Engineer: The target is an ACT domain-containing protein from the Asgard group, possibly just one domain of it.

Target sequence: MMPSSNRLRAFSQGEVNMPTSYEGATAGRVLVFDDSDSVRFPKAFKTAMGTKKGLMVLVHKDRLIKVFPLDTDEVSFLSLEIGKLTNNFLTMLSGIFKKSGLVDLLFSTGVCLRGTKCFYECYFSPKQLTVGMDELRRLLRELEGVKNVVIEPVPA

Starting minibinder: KRYFEIGVDMDTEELGYAEYINKDGDEAIAELERRTDPLTGEVWYHLAVYNDRRNQEFHFAFDEEEQAYQIYYFYINN

In silico complex, binder last:
Amino acid sequence: MMPSSNRLRAFSQGEVNMPTSYEGATAGRVLVFDDSDSVRFPKAFKTAMGTKKGLMVLVHKDRLIKVFPLDTDEVSFLSLEIGKLTNNFLTMLSGIFKKSGLVDLLFSTGVCLRGTKCFYECYFSPKQLTVGMDELRRLLRELEGVKNVVIEPVPA
Amino acid sequence: KRYFEIGVDMDTEELGYAEYINKDGDEAIAELERRTDPLTGEVWYHLAVYNDRRNQEFHFAFDEEEQAYQIYYFYINN
């Protein structure tokens, strides 16, 4: 099912008395987002993920948090700052990814601001790479239009 | 790929939808929308490209409609 047509929205505010648990189609909980770095997820939500680890990504433009179940211990973040997003850039980037063994992305996204400042970003398991991380950085820095390359581990 | 979302529900208008075979021979879907932030009134253009075989998705936000269509057609015509 396509994410834009099957997008889940779980953000809510206020007090609602919900059943503790039942065998129906849904489970609801009110979450409170305070100043702490933690949010308590109900056990049913954790069970639905089916894993002990998840990649959490904030998509700033949409004020949207995505959580992807993980089966790996390591995730890397890649960010490219680009002057203008062009067809040629996308073609060349795809070629570098293929050449580098980077074929399975956990999530990729981007944003263009006034058409002159763009970021392409993705999250991936570094174990799939067939080149060293320094070589990947070098290849990406040499792409036409790339102003900055960031590749770093995603913190736990 | 399975995931959970928490966020604001943007107002959306569909601009384009295509099911196609990409350059790698995989079935893919591209969706192009105009989105409006109900809190700020900001309008932008969202492109989503999905490849179910590889469990991959790509999302891009553009503030210019013409650029969004340019990239949408780049994907569906490759």

Analyst: The structures and binding effects are all computed, not measured, so they may be mistaken.

Engineer: In the first trial, does Y to W at position 50 reduce the binder's predicted affinity?

Analyst: No, it leaves it about as is. The binder's Y50 has no lasting contact with the target. The larger tryptophan reaches the target's M2 and P3, but touching that end of the chain brings no evident benefit. The starting design remains the parent sequence.

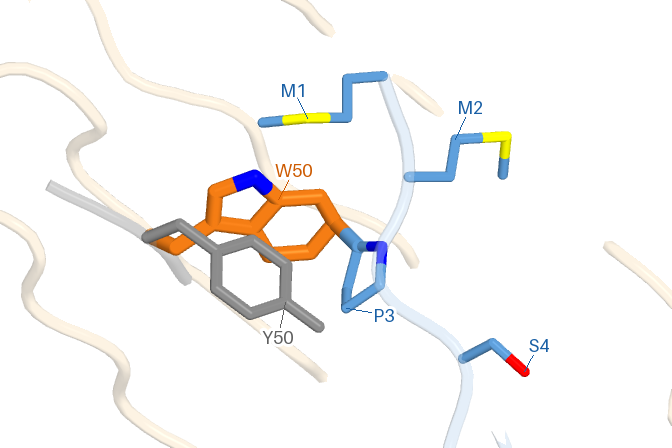
Y to W at position 50 near target M2 and P3, with the old side chain gray, the new one orange and target residues blue. Here and below, any dashes link polar atoms that lie close in one sampled model; the discussion ignores those that don't recur across predictions.

Engineer: So if I introduce L to I at position 39, does binding go down?

Analyst: No, it is predicted to hold steady. Both side chains rest against the target's R63 from a binder loop, so the branching pattern seems unimportant here. The parent sequence keeps leucine.

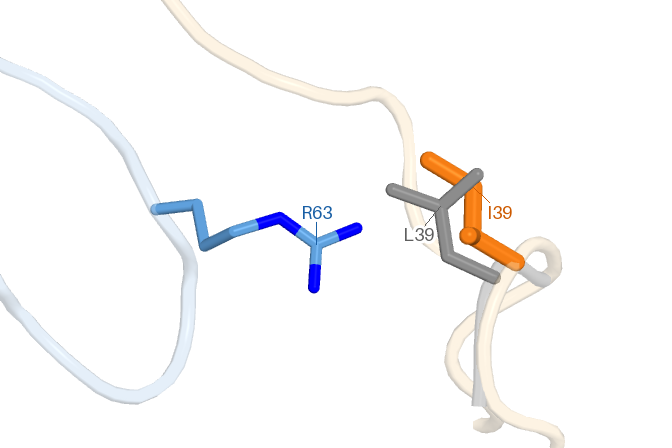
L to I at position 39, beside target R63.

Engineer: Are Y to V at position 3 and A to M at position 61, together, expected to be affinity-enhancing or affinity-reducing?

Analyst: Expected to be neither. Valine gives up tyrosine's hydrogen bond to target K66 but lies against K66 and F68. Methionine reaches target V59 and K61 while keeping the backbone hydrogen bonds to G110 and C112. That strand pairing evidently tolerates a longer side chain. Neither edit is kept.

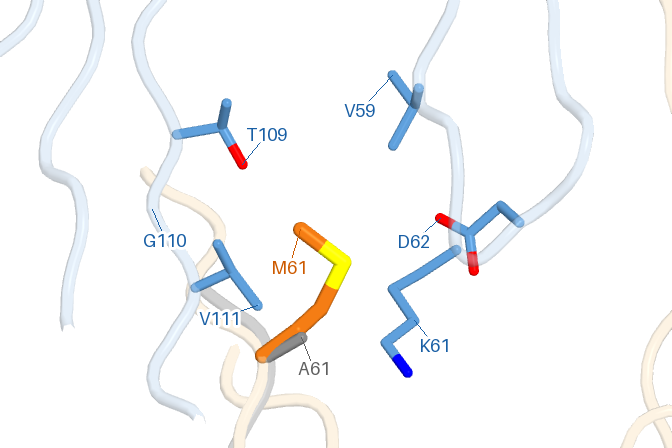
A to M at position 61, with target V59, K61 and G110.

Engineer: Does R to N at position 2, with Y to H at position 3, reduce affinity?

Analyst: No, the prediction is essentially unchanged. Either residue at position 2 only grazes target F68 and P69. Histidine, a polar ring like tyrosine, preserves the hydrogen bond to target K66 and the contact with F68. The parent sequence stays.

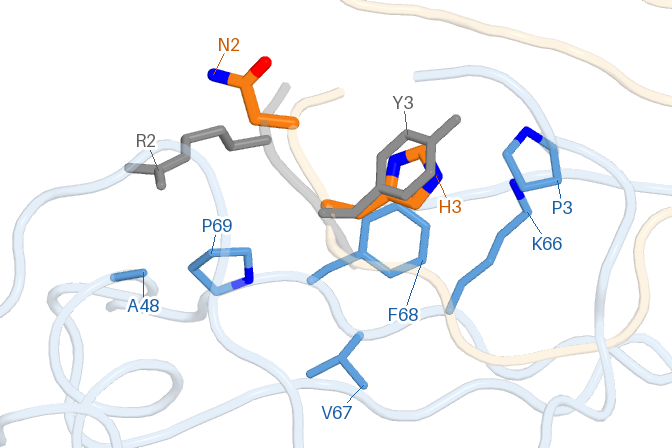
R to N at position 2 and Y to H at position 3, near target K66, F68 and P69.

Engineer: If I introduce F to W at position 4 and F to V at position 62, does binding go down?

Analyst: No, modelled binding holds steady. On the binder's first strand, tryptophan keeps phenylalanine's contacts with target A48 and M49 and adds F45. On the fifth strand, the smaller valine retains target C112 but loses L85. A gain and a loss may cancel, and neither edit carries forward.

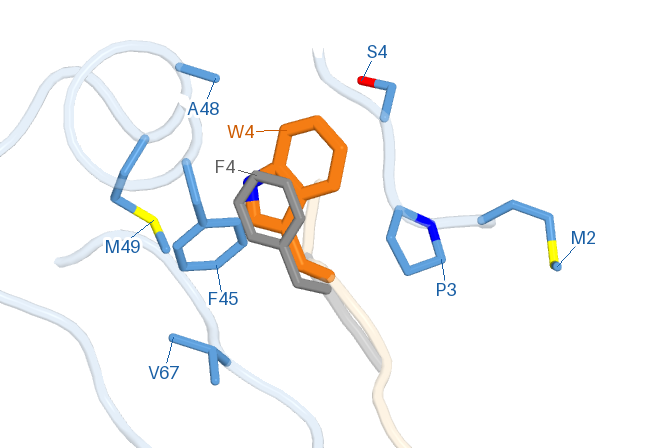
F to W at position 4, against target F45, A48 and M49.

Engineer: Is E to M at position 5, plus N to A at position 55, expected to enhance or reduce affinity?

Analyst: Expected to do neither. Methionine still touches target L64 but cannot form glutamate's salt bridge with K66, so that bridge looks dispensable. Alanine loses only a glancing contact with target L105. The parent sequence stands.

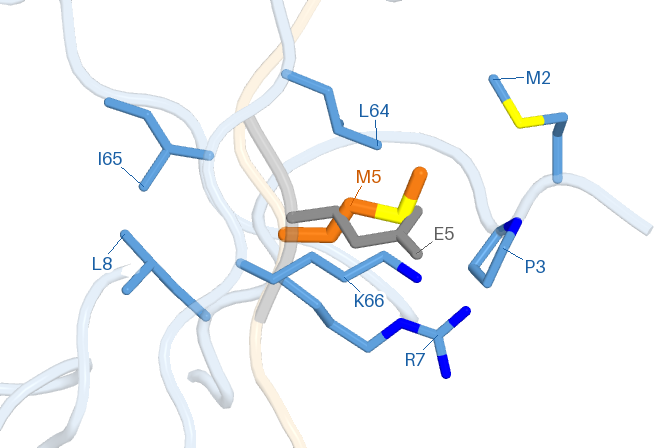
E to M at position 5, by target L64 and K66.

Engineer: Does E to D at position 64 reduce affinity?

Analyst: No, predicted affinity stays about level. This binder loop residue keeps its charge but gets shorter, leaving target R114 and just brushing G115. The R114 contact probably contributes little, and the edit is set aside.

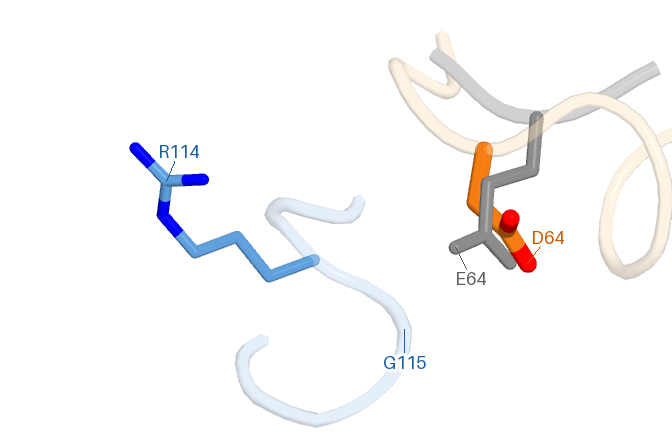
E to D at position 64, near target R114 and G115.

Engineer: So with G to R at position 7 and Y to F at position 50, does binding go down?

Analyst: Yes, it is predicted to drop. Arginine leans on target L64, which glycine hardly reaches, and position 50 stays clear of the target. The binder's K1 loses its contacts with target F68, L105 and L106. A long, positive side chain near target R63 may be unwelcome, but the edits aren't separated. Both are discarded.

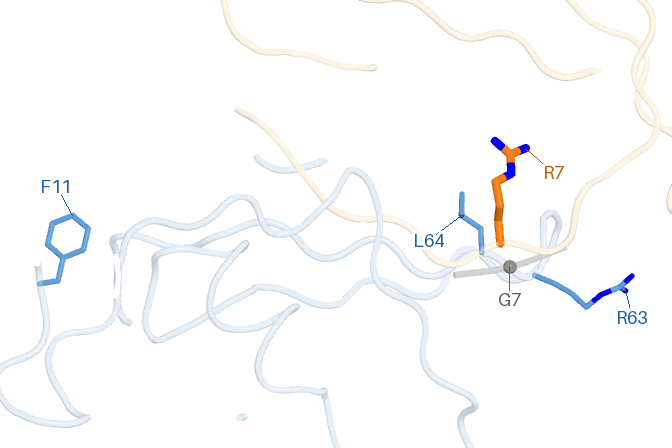
G to R at position 7, with target F11, R63 and L64.

Engineer: Are M to N at position 10, K to A at position 23 and H to L at position 59 expected to enhance or reduce affinity?

Analyst: Neither, by the prediction. Asparagine loosens the contact with target D62, and alanine removes a faint one with S94. Leucine, like histidine, touches target F107 and makes backbone hydrogen bonds to S108, T109 and G110, which need no particular side chain. The parent sequence is unchanged.

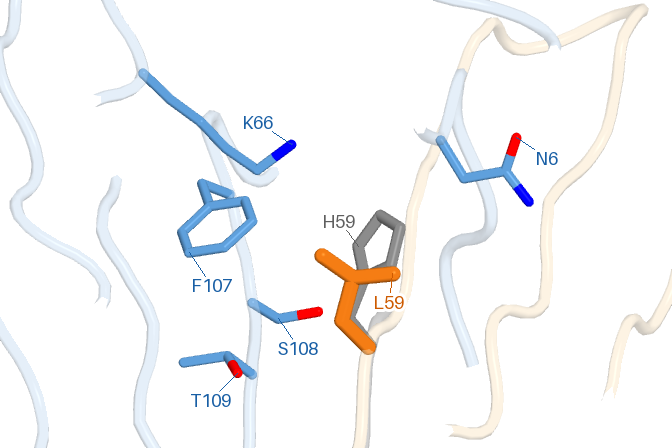
H to L at position 59, along target F107, S108 and T109.

Engineer: Does Q to H at position 67 reduce affinity?

Analyst: No, it raises the predicted affinity. From the binder's helix, glutamine hydrogen-bonds to the backbone of target L85 and touches C112. Histidine does both and also settles against L85. Its ring probably supplies a flat packing surface without sacrificing the polar bond. This becomes the parent sequence.

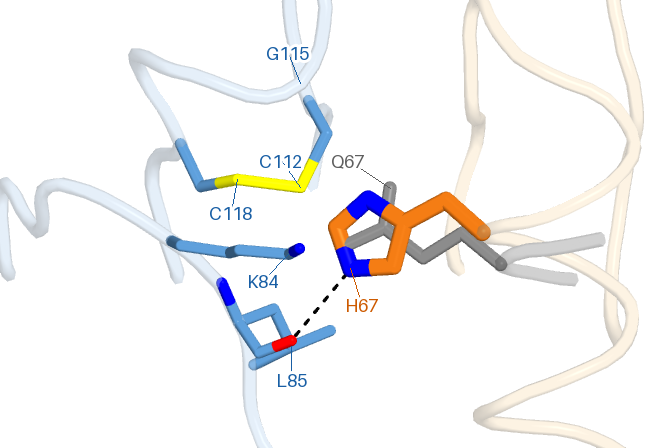
Q to H at position 67, among target K84, L85 and C112.

Engineer: If I then introduce E to V at position 33, does binding go down?

Analyst: Yes, modelled binding drops. Neither residue has a stable target contact, so direct contacts don't explain it. Elsewhere, the binder's F60 loses target V111 and C112. Glutamate may help the binder's sheet hold its shape, and it stays.

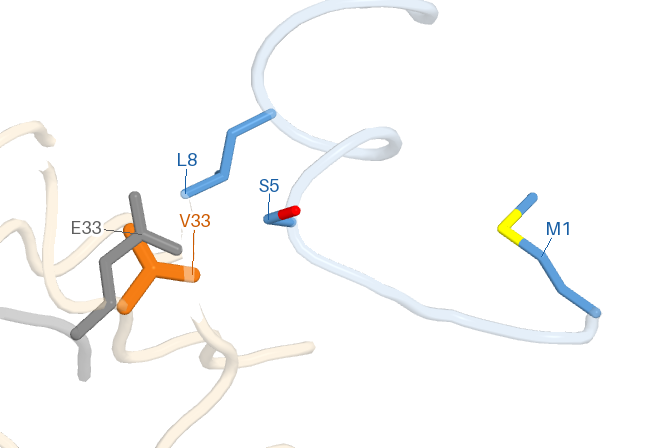
E to V at position 33, with target M1, S5 and L8.

Engineer: Are F to W at position 4, E to F at position 33 and W to K at position 44 expected to enhance or reduce affinity?

Analyst: Expected to reduce it. At position 4, tryptophan trades target M49 for A10, and position 33 still makes no contact. The binder's W44 lies against target K61 and D62, whereas lysine puts a like charge beside K61, and the salt bridge from binder E42 to K61 disappears. Repulsion is plausible, but replacing E33 is already costly alone. None is kept.

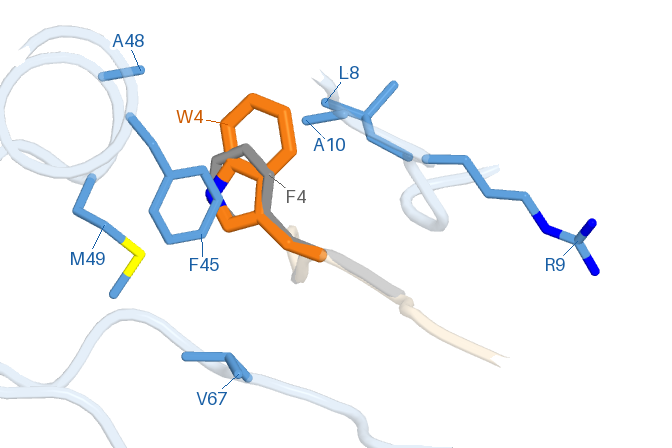
F to W at position 4, near target A10, F45, A48 and M49.

Engineer: Do I to Y at position 6, G to W at position 7 and F to L at position 60 reduce affinity?

Analyst: Yes, the predicted loss is large, and the binder shifts on the target. Position 6 loses its backbone pairing with target I65, and neither new aromatic finds a steady contact. Leucine keeps target L85 and G110 but loses V111 and C112. Bulk on the first strand may disrupt the pairing, though no single edit can be blamed. The parent sequence stays.

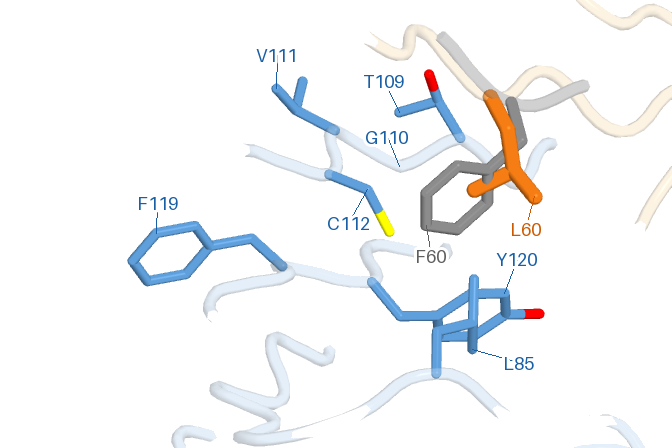
F to L at position 60, with target L85, G110, V111 and C112.

Engineer: So if I introduce E to S at position 33 and A to D at position 61, does binding go down?

Analyst: Yes, it falls in the prediction. Aspartate keeps alanine's backbone bonds and contact with target V111, but brings a negative charge close to target D62. Serine touches nothing steadily. Either the repulsion or the missing E33 could be responsible, and both edits are dropped.

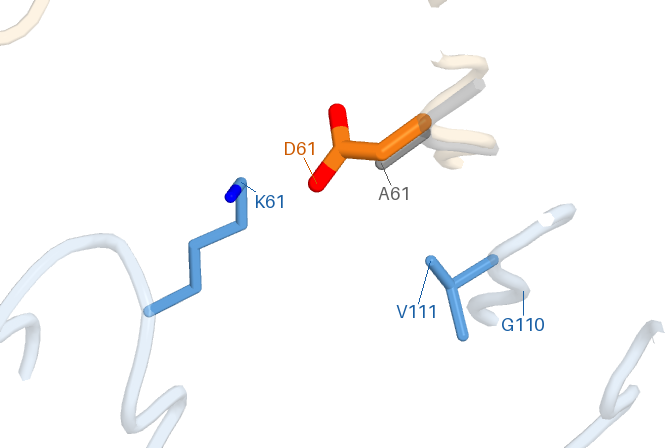
A to D at position 61, beside target K61, G110 and V111.

Engineer: Are R to N at position 2, Y to H at position 3 and H to P at position 59 expected to enhance or reduce affinity?

Analyst: Expected to enhance it. Position 2 loses a hydrogen bond to the backbone of target M49, and position 3 loses one to K66 while still touching K66 and F68. Proline nestles against target S108 and keeps the backbone bond with G110, perhaps stiffening the strand usefully. The first two edits are neutral in an earlier parent sequence, which points toward proline without isolating it. All three carry forward.

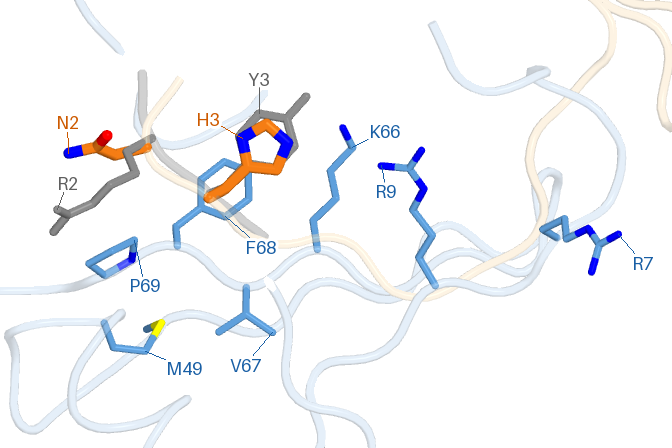
R to N at position 2 and Y to H at position 3, with target M49, K66 and F68.

Engineer: Do I to L at position 29, D to F at position 52 and Q to K at position 56 reduce affinity?

Analyst: Yes, they lower the computed affinity. None of the original residues holds a steady target contact. Of the replacements, only lysine does, forming a salt bridge with target D104 and a hydrogen bond to the L105 backbone. These gains don't explain the decline, and the edits are left out.

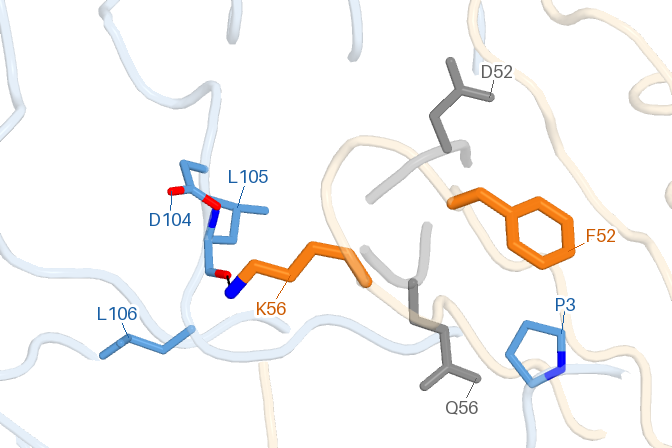
Q to K at position 56 and D to F at position 52, near target D104 and L105, with the old binder overlaid on the new pose.

Engineer: With W to F at position 44 and F to I at position 58, does binding go down?

Analyst: No, it is predicted to go up. Position 44 keeps target K61 and exchanges V111 and L113 for D62. Isoleucine gives up phenylalanine's contacts with target L90, L93, S94, F97 and Y120, resting on S108 instead. Meanwhile, binder R35, E42 and R54 gain salt bridges to target D62, K61 and D104. Smaller side chains may let the binder seat better, though the credit can't be divided. Both join the parent sequence.

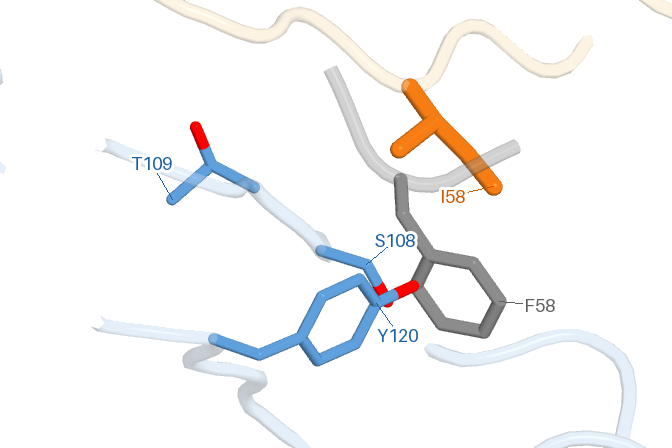
F to I at position 58, by target S108, T109 and Y120, with the old binder overlaid on the new pose.

Engineer: Are E to V at position 31 and Q to K at position 56 expected to enhance or reduce affinity?

Analyst: Expected to reduce it. Position 31 has no steady target contact either way. Where glutamine only skims target D104 and L105, lysine again bonds to both. Both trials with this lysine fare worse, although it never appears alone and the contacts don't show why. Neither edit is kept.

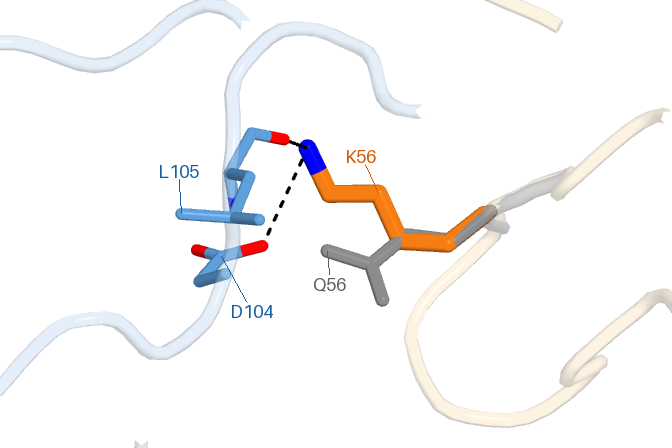
Q to K at position 56, next to target D104 and L105.

Engineer: Which design comes out best?

Analyst: The parent sequence carrying N2, H3, F44, I58, P59 and H67. It is predicted to bind far better than the start, with a confidently modelled interface.

Its sequence is: KNHFEIGVDMDTEELGYAEYINKDGDEAIAELERRTDPLTGEVFYHLAVYNDRRNQEIPFAFDEEEHAYQIYYFYINN

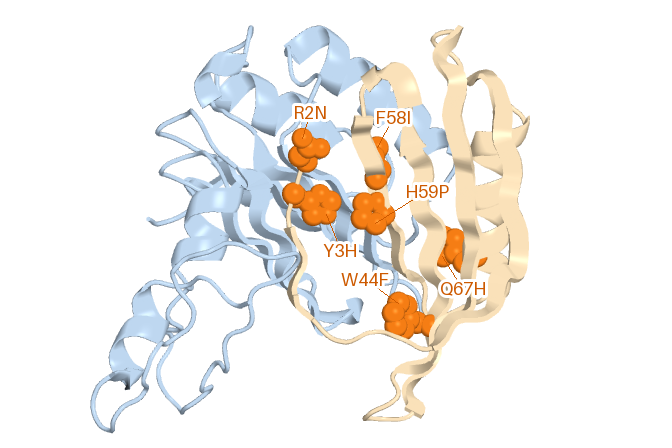
The final complex, with the target pale blue, the binder pale orange and side chains that differ from the start as orange spheres.

Engineer: What does this target want from a binder?

Analyst: The predictions favor backbone pairing along two target strands: binder positions 4, 6 and 8 with target V67, I65 and R63, and binder positions 59, 61 and 63 with target G110 and C112.

Around that, they favor an aromatic at position 4 against target F45, A48 and M49, and hydrophobic binder residues F60, F62, I71, F74 and Y75 over target L85 and L90. Histidine at position 67, which both packs and hydrogen-bonds at L85, is the one gain traced to a single edit. F44, I58 and P59 belong to favored combinations. Charges are complementary, with binder R35, D37, E42 and R54 facing target D62, R63, K61 and D104.

The predictions disfavor replacing the binder's E33, even though it makes no steady target contact. Less certainly, since these come in combinations, they argue against bulk at positions 6 and 7, lysine at position 56, and like charges beside target K61 or D62.